Q: The target is 2-amino-4-hydroxy-6-hydroxymethyldihydropteridine pyrophosphokinase from Hallella.

Target sequence: MKESHSVILCLGSNADQEANIQQAQQLLRNEYASIDFTPSIWTEPVGVVSPPYLNCLATMSIKDSFSCLHDKTKAIERLMHSSREERKDNIVRIDIDILSFDHKHYHEDDWNRDYVKQLIEVLPAPLHLI

Starting nanobody: QVQLQESGGGLVQAGGSLRLSCAASGNTSNIFIMGWYRQAPGKEREFVAGISRGGGAAYADSVKGRFTISRDNAKNTVYLQMNSLKPEDTAVYYCAVSLVSSGRGDAGFDYWGQGTQVTVSS

In silico complex, binder last:
Amino acid sequence: MKESHSVILCLGSNADQEANIQQAQQLLRNEYASIDFTPSIWTEPVGVVSPPYLNCLATMSIKDSFSCLHDKTKAIERLMHSSREERKDNIVRIDIDILSFDHKHYHEDDWNRDYVKQLIEVLPAPLHLI
Amino acid sequence: QVQLQESGGGLVQAGGSLRLSCAASGNTSNIFIMGWYRQAPGKEREFVAGISRGGGAAYADSVKGRFTISRDNAKNTVYLQMNSLKPEDTAVYYCAVSLVSSGRGDAGFDYWGQGTQVTVSS
Repeated sequence: MKESHSVILCLGSNADQEANIQQAQQLLRNEYASIDFTPSIWTEPVGVVSPPYLNCLATMSIKDSFSCLHDKTKAIERLMHSSREERKDNIVRIDIDILSFDHKHYHEDDWNRDYVKQLIEVLPAPLHLI
Repeated sequence: QVQLQESGGGLVQAGGSLRLSCAASGNTSNIFIMGWYRQAPGKEREFVAGISRGGGAAYADSVKGRFTISRDNAKNTVYLQMNSLKPEDTAVYYCAVSLVSSGRGDAGFDYWGQGTQVTVSS
């Protein structure tokens, strides 16, 4: 039997933001029954010109390996048409990033951003995350 | 290796319906997304619809409300029910799958079918 892994995801969108966040949440719920989301928070882009971002975090306990989870998040991004061409124009329909897997941090620059710190405070906290 | 076989294309009058099928065979245990793309003459291939193993579906804006994607995981088969067809839907329709790793670093591959022609006459 595979052990459960504790995960934090970050979702972000700067195009059709409410609809795209809602669609990503639904696709993730269809794959991971344990997933819970924070409320969403608006942020302004830093260092580039783009529309504002809508962001949320998710927490879940899953059996998938890191590689399987990573592949699924990227497949969902492709399913939602988050493309290289749009990213060249600073348009991101959806980003789904793994911020934490079994308490190992990824995307360390994101952990330093104020909105991530704020959303961490309201994230449901399974015992093993603490 | 995954092999994909499309069926169900053909000629239909505008306003009509068709149902496409695509059966996957071979090493299918790692299939996550099954979907449909289409390519009209002189145009780039475009996404039509996709569905995850868990049943989450996404559609191109041009087909929302007219097309429905579904899958039968036991048969490794994806379906596209196409209703209210328009001449603009005329294209070769390609089945595609994305795989995910099984936990040993096997990166998923995109596999494509050979395509089935859909022609919608006015």

A: All structures and outcomes here come from computational predictions of the interface, not from measurements.

Q: Numbering each chain sequentially, what does Phe32Tyr in the binder's CDR1 do?

A: Predicted affinity falls sharply. Phe32 rests against target Glu31, Lys72, Ala75 and Ile76, whereas the tyrosine variant has no reliable pose. The site may lack room or a partner for the added hydroxyl.

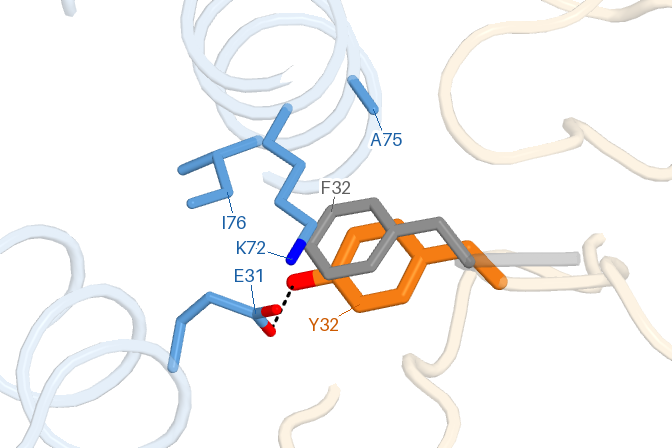
Phe32Tyr with target Glu31, Lys72, Ala75 and Ile76, showing the old side chain in gray, the new in orange and target residues in blue. Throughout, dashed lines are the polar contacts of just the one model drawn; the text goes by what most predictions agree on, which may be fewer bonds.

Q: What about Gly54Ser in CDR2?

A: It comes out far behind the starting design in the prediction. The Gly54 backbone hydrogen-bonds to target Glu31, and with serine the binder cannot be placed confidently. That bond may depend on glycine's small size or backbone freedom.

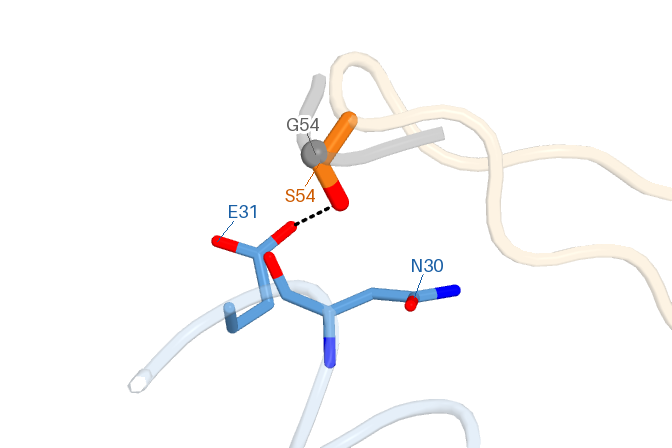
Gly54Ser beside target Asn30 and Glu31.

Q: And its neighbor, Arg53Lys?

A: Predicted affinity rises, making this the running best. Arg53 sits near target Lys72, another positive charge, while lysine only grazes target Glu31. The substitution keeps the charge but probably positions it with less repulsion.

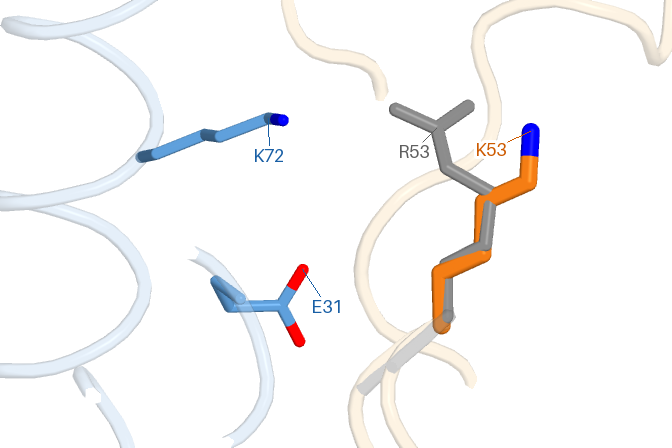
Arg53Lys with target Glu31 and Lys72.

Q: How does Phe32Glu fare on that background?

A: It is predicted to be severely damaging. No dependable pose remains, plausibly because glutamate gives up the ring's packing and brings a negative charge toward target Glu31.

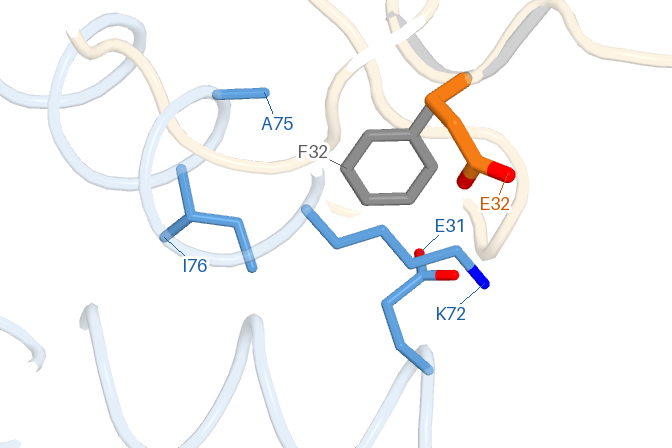
Phe32Glu laid onto the earlier pose, with target Glu31, Lys72, Ala75 and Ile76.

Q: What happens with Ser52Thr in CDR2?

A: It outperforms the running best in silico and is carried forward. Threonine keeps serine's hydrogen bond to target Glu31, and binder Ile33 gains packing against target Ala75. The extra methyl group may help settle the loops while preserving the hydroxyl.

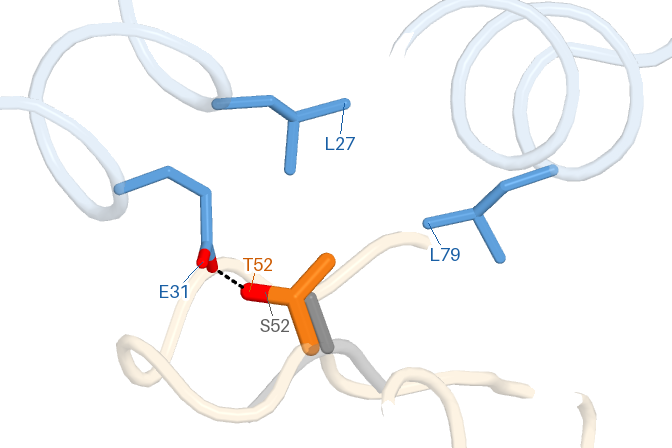
Ser52Thr among target Leu27, Glu31 and Leu79.

Q: And Thr52Leu at the same position?

A: This one underperforms in silico. Leucine reaches target Leu27, Ile76 and Leu79 but cannot hydrogen-bond to Glu31, and the binder's Ala107 backbone loses its bond to target Arg78. The nonpolar packing apparently fails to repay those losses.

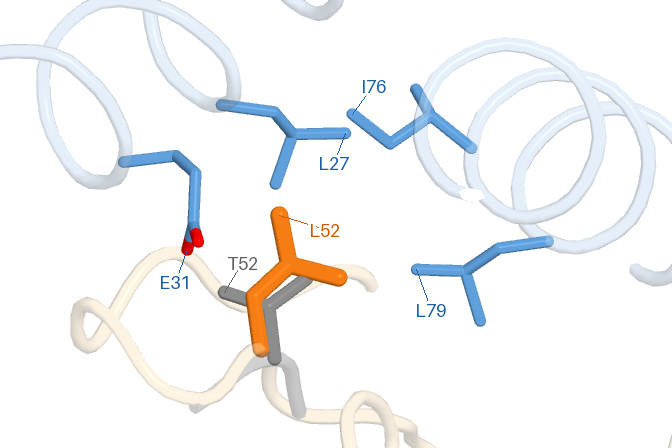
Thr52Leu with target Leu27, Glu31, Ile76 and Leu79.

Q: In CDR3, what does Val100Phe do?

A: Predicted affinity falls steeply. Valine lies against target Cys68, Asp71 and Lys72; phenylalanine keeps Cys68 and Lys72 but loses Asp71. The ring may be too bulky to sit closely along this helix.

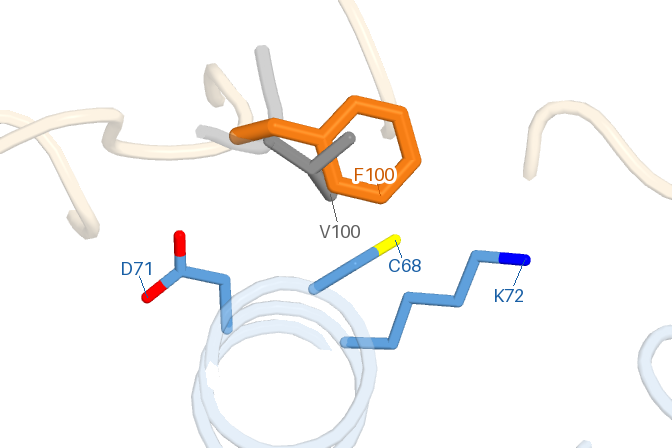
Val100Phe beside target Cys68, Asp71 and Lys72.

Q: How about Val100Gln?

A: It comes out behind in the prediction. Of valine's partners, glutamine retains only target Lys72, and the backbone of binder Ser101 loses its hydrogen bond to target Asp71. A compact nonpolar side chain seems to seat the loop better.

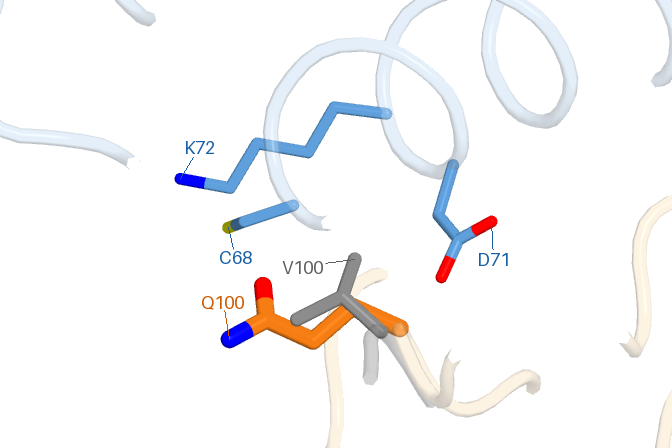
Val100Gln beside target Cys68, Asp71 and Lys72.

Q: Back in CDR2, what comes of Thr52Arg?

A: It underperforms badly in silico, with no trustworthy pose. A long arginine probably cannot fit where threonine bonds to target Glu31, despite the complementary charge.

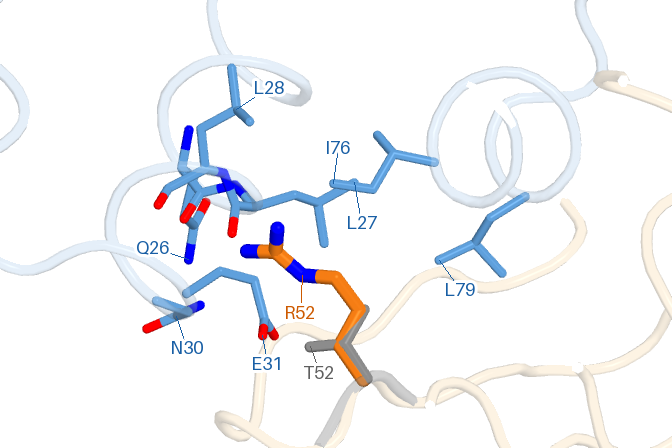
Thr52Arg laid onto the earlier pose, with target residues including Leu27, Glu31, Ile76 and Leu79.

Q: The next round combines Ser98Thr + Gly105Ser + Ala107Gly in CDR3. How does it do?

A: The combination is predicted to be advantageous and becomes the running best. Gly105 only skims target His70, Asp71 and Lys74, whereas Ser105 packs against Asp71 and makes a backbone hydrogen bond to it. Binder Gly103 and Arg104 also gain backbone bonds to Asp71, whose carboxylate suits backbone NH groups.

Position 98 stays in marginal contact, position 107 gives up its backbone bond to target Arg78, and binder Val100 loses its packing on target Cys68. The bonding around Asp71 may explain the gain, but no substitution can be credited alone.

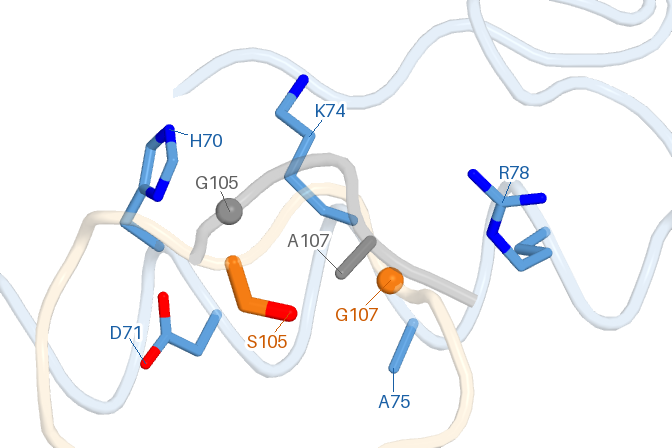
Gly105Ser + Ala107Gly with target His70, Asp71, Lys74, Ala75 and Arg78.

Q: What about Lys53Arg + Ser101Glu + Gly107Ala, spanning CDR2 and CDR3?

A: Predicted affinity is about level, so the running best stays. Ser101 makes backbone bonds to target Ser67 and Asp71. Glutamate keeps the latter, hydrogen-bonds to target Ser65 and Ser67, and packs against Ser67 and Cys68. However, binder Ser102, Gly103 and Arg104 lose their backbone bonds to Asp71. Positions 53 and 107 remain peripheral, and the gains and losses may cancel.

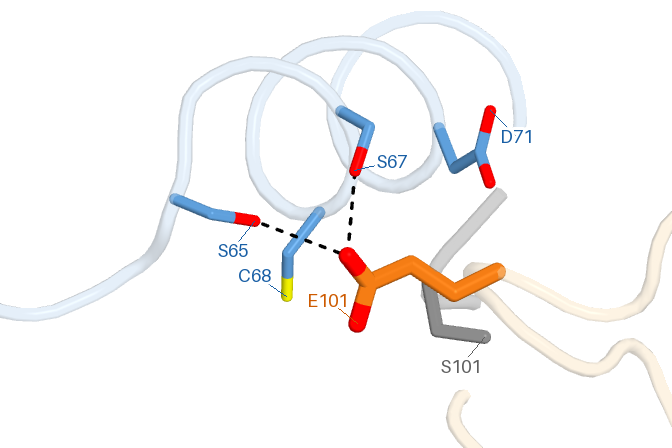
Ser101Glu with target Ser65, Ser67, Cys68 and Asp71.

Q: And Gly55Arg in CDR2?

A: It is predicted to be tolerated, with no real change, and is not kept. Both residues merely brush target Asn30 and Glu31, suggesting that arginine points into solvent.

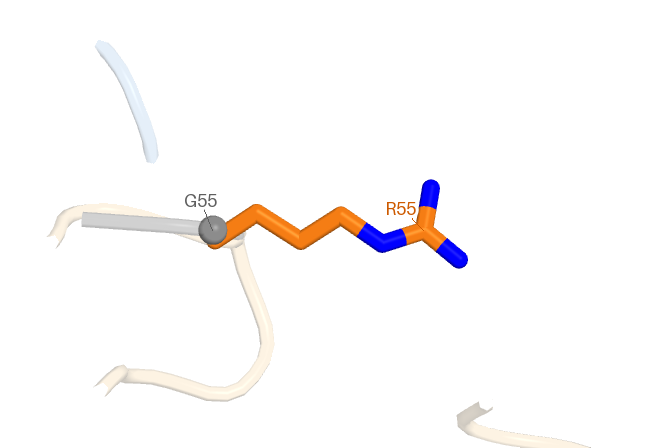
Gly55Arg, with no target residue near enough to draw.

Q: How does Gly56Arg + Val100Leu + Asp106Glu fare?

A: It comes out far behind in the prediction, without a credible pose. Beforehand, Gly56 in CDR2 lightly touches target Leu27 and Asn30; in CDR3, Val100 meets target Asp71 and Lys72, and the Asp106 backbone bonds to target Arg78. Every substitution adds bulk, so crowding is plausible, but their effects cannot be separated.

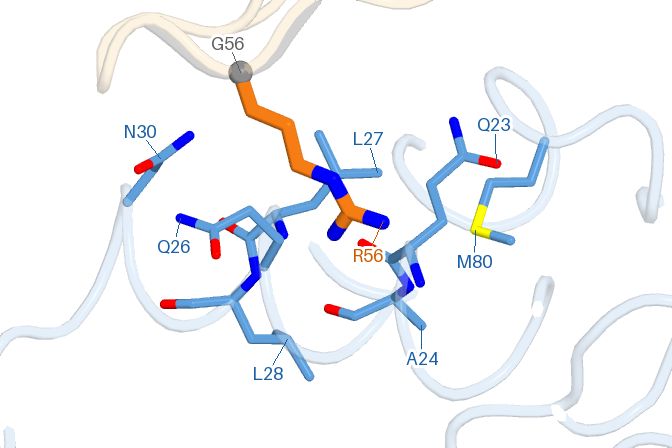
Gly56Arg laid onto the earlier pose, with target residues including Gln23, Leu27 and Asn30.

Q: What of Phe32Trp + Thr52Ile + Gly56Leu, across CDR1 and CDR2?

A: Modelled affinity falls a long way, and the binder's placement becomes uncertain. Tryptophan enlarges the ring lying against target Ala75 and Ile76, isoleucine removes the hydroxyl that bonds to target Glu31, and leucine adds bulk near target Leu27. Any of these could contribute.

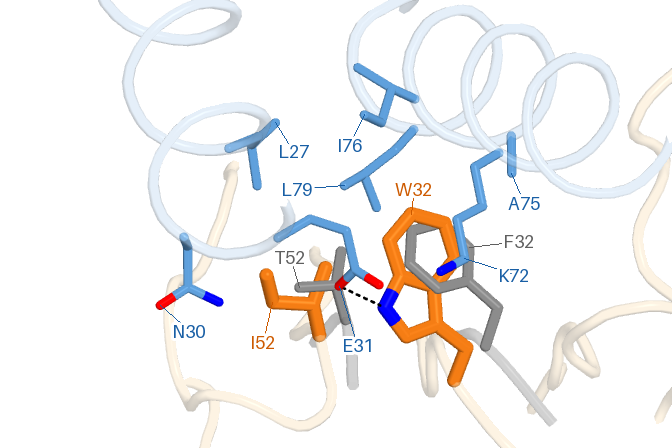
Phe32Trp + Thr52Ile with target residues including Glu31, Lys72, Ala75 and Ile76.

Q: And Gly56Leu + Gly103Tyr + Ser105Gly, in CDR2 and CDR3?

A: This set is predicted to be very damaging and yields no convincing pose. In the running best, the Gly103 backbone bonds to target Ser67, His70 and Asp71, while Ser105 also engages Asp71. Changing them may disrupt that arrangement, or Leu56 may crowd target Leu27 and Asn30; this round cannot tell which.

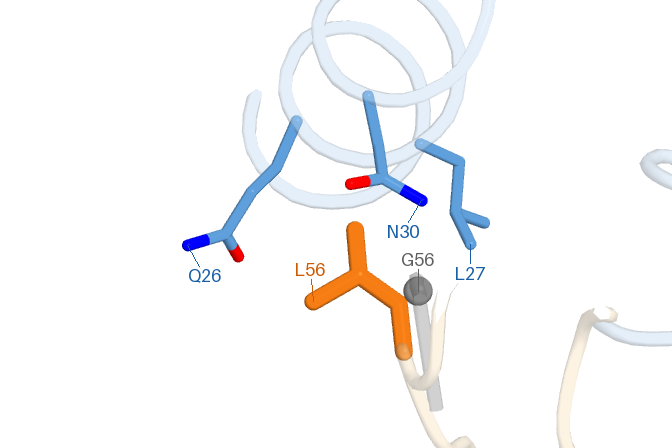
Gly56Leu beside target Gln26, Leu27 and Asn30.

Q: What does Phe109Tyr in CDR3 do?

A: It roughly ties the running best in silico and is not adopted. Neither ring contacts the target consistently. Binder Ser102, Gly103 and Arg104 do lose their backbone bonds to target Asp71, so the contacts do not explain the tie.

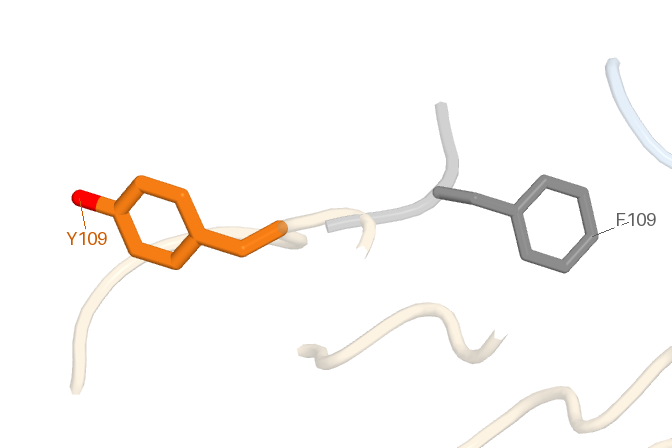
Phe109Tyr, with the old binder laid onto the new pose and no target residue close enough to draw.

Q: Which design is best overall?

A: The one carrying Ser52Thr + Arg53Lys + Ser98Thr + Gly105Ser + Ala107Gly. It comes out far ahead of the start in the prediction, with a confidently modelled interface.

Final sequence: QVQLQESGGGLVQAGGSLRLSCAASGNTSNIFIMGWYRQAPGKEREFVAGITKGGGAAYADSVKGRFTISRDNAKNTVYLQMNSLKPEDTAVYYCAVTLVSSGRSDGGFDYWGQGTQVTVSS

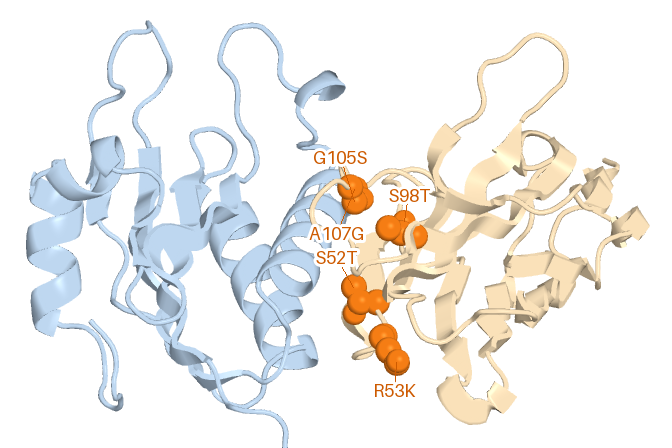
The final complex, with the target pale blue, the binder pale orange and side chains that differ from the start as orange spheres.

Q: What does this target want from a binder?

A: The predictions favor nonpolar packing on its helices, flanked by hydrogen bonds to its Glu31 and Asp71. Binder position 32 does better with phenylalanine than with tyrosine or glutamate. Binder Ile33, Phe47 and Ala58 cover target Leu79, though alternatives there are untested.

Near target Glu31, the favored binder residues are threonine at 52, with its small hydroxyl-bearing side chain, lysine over arginine at 53, and glycine at 54. In CDR3, the predictions favor compact valine at 100 and a loop from 101 to 105 that offers its backbone to target Asp71, although some of those bonds can go without evident cost.

Binder positions 55 and 109 tolerate the substitutions tried, without benefit. The predictions argue against larger side chains at 52, 54 and 100, and leave bulk at 56 suspect, since it appears only in combinations.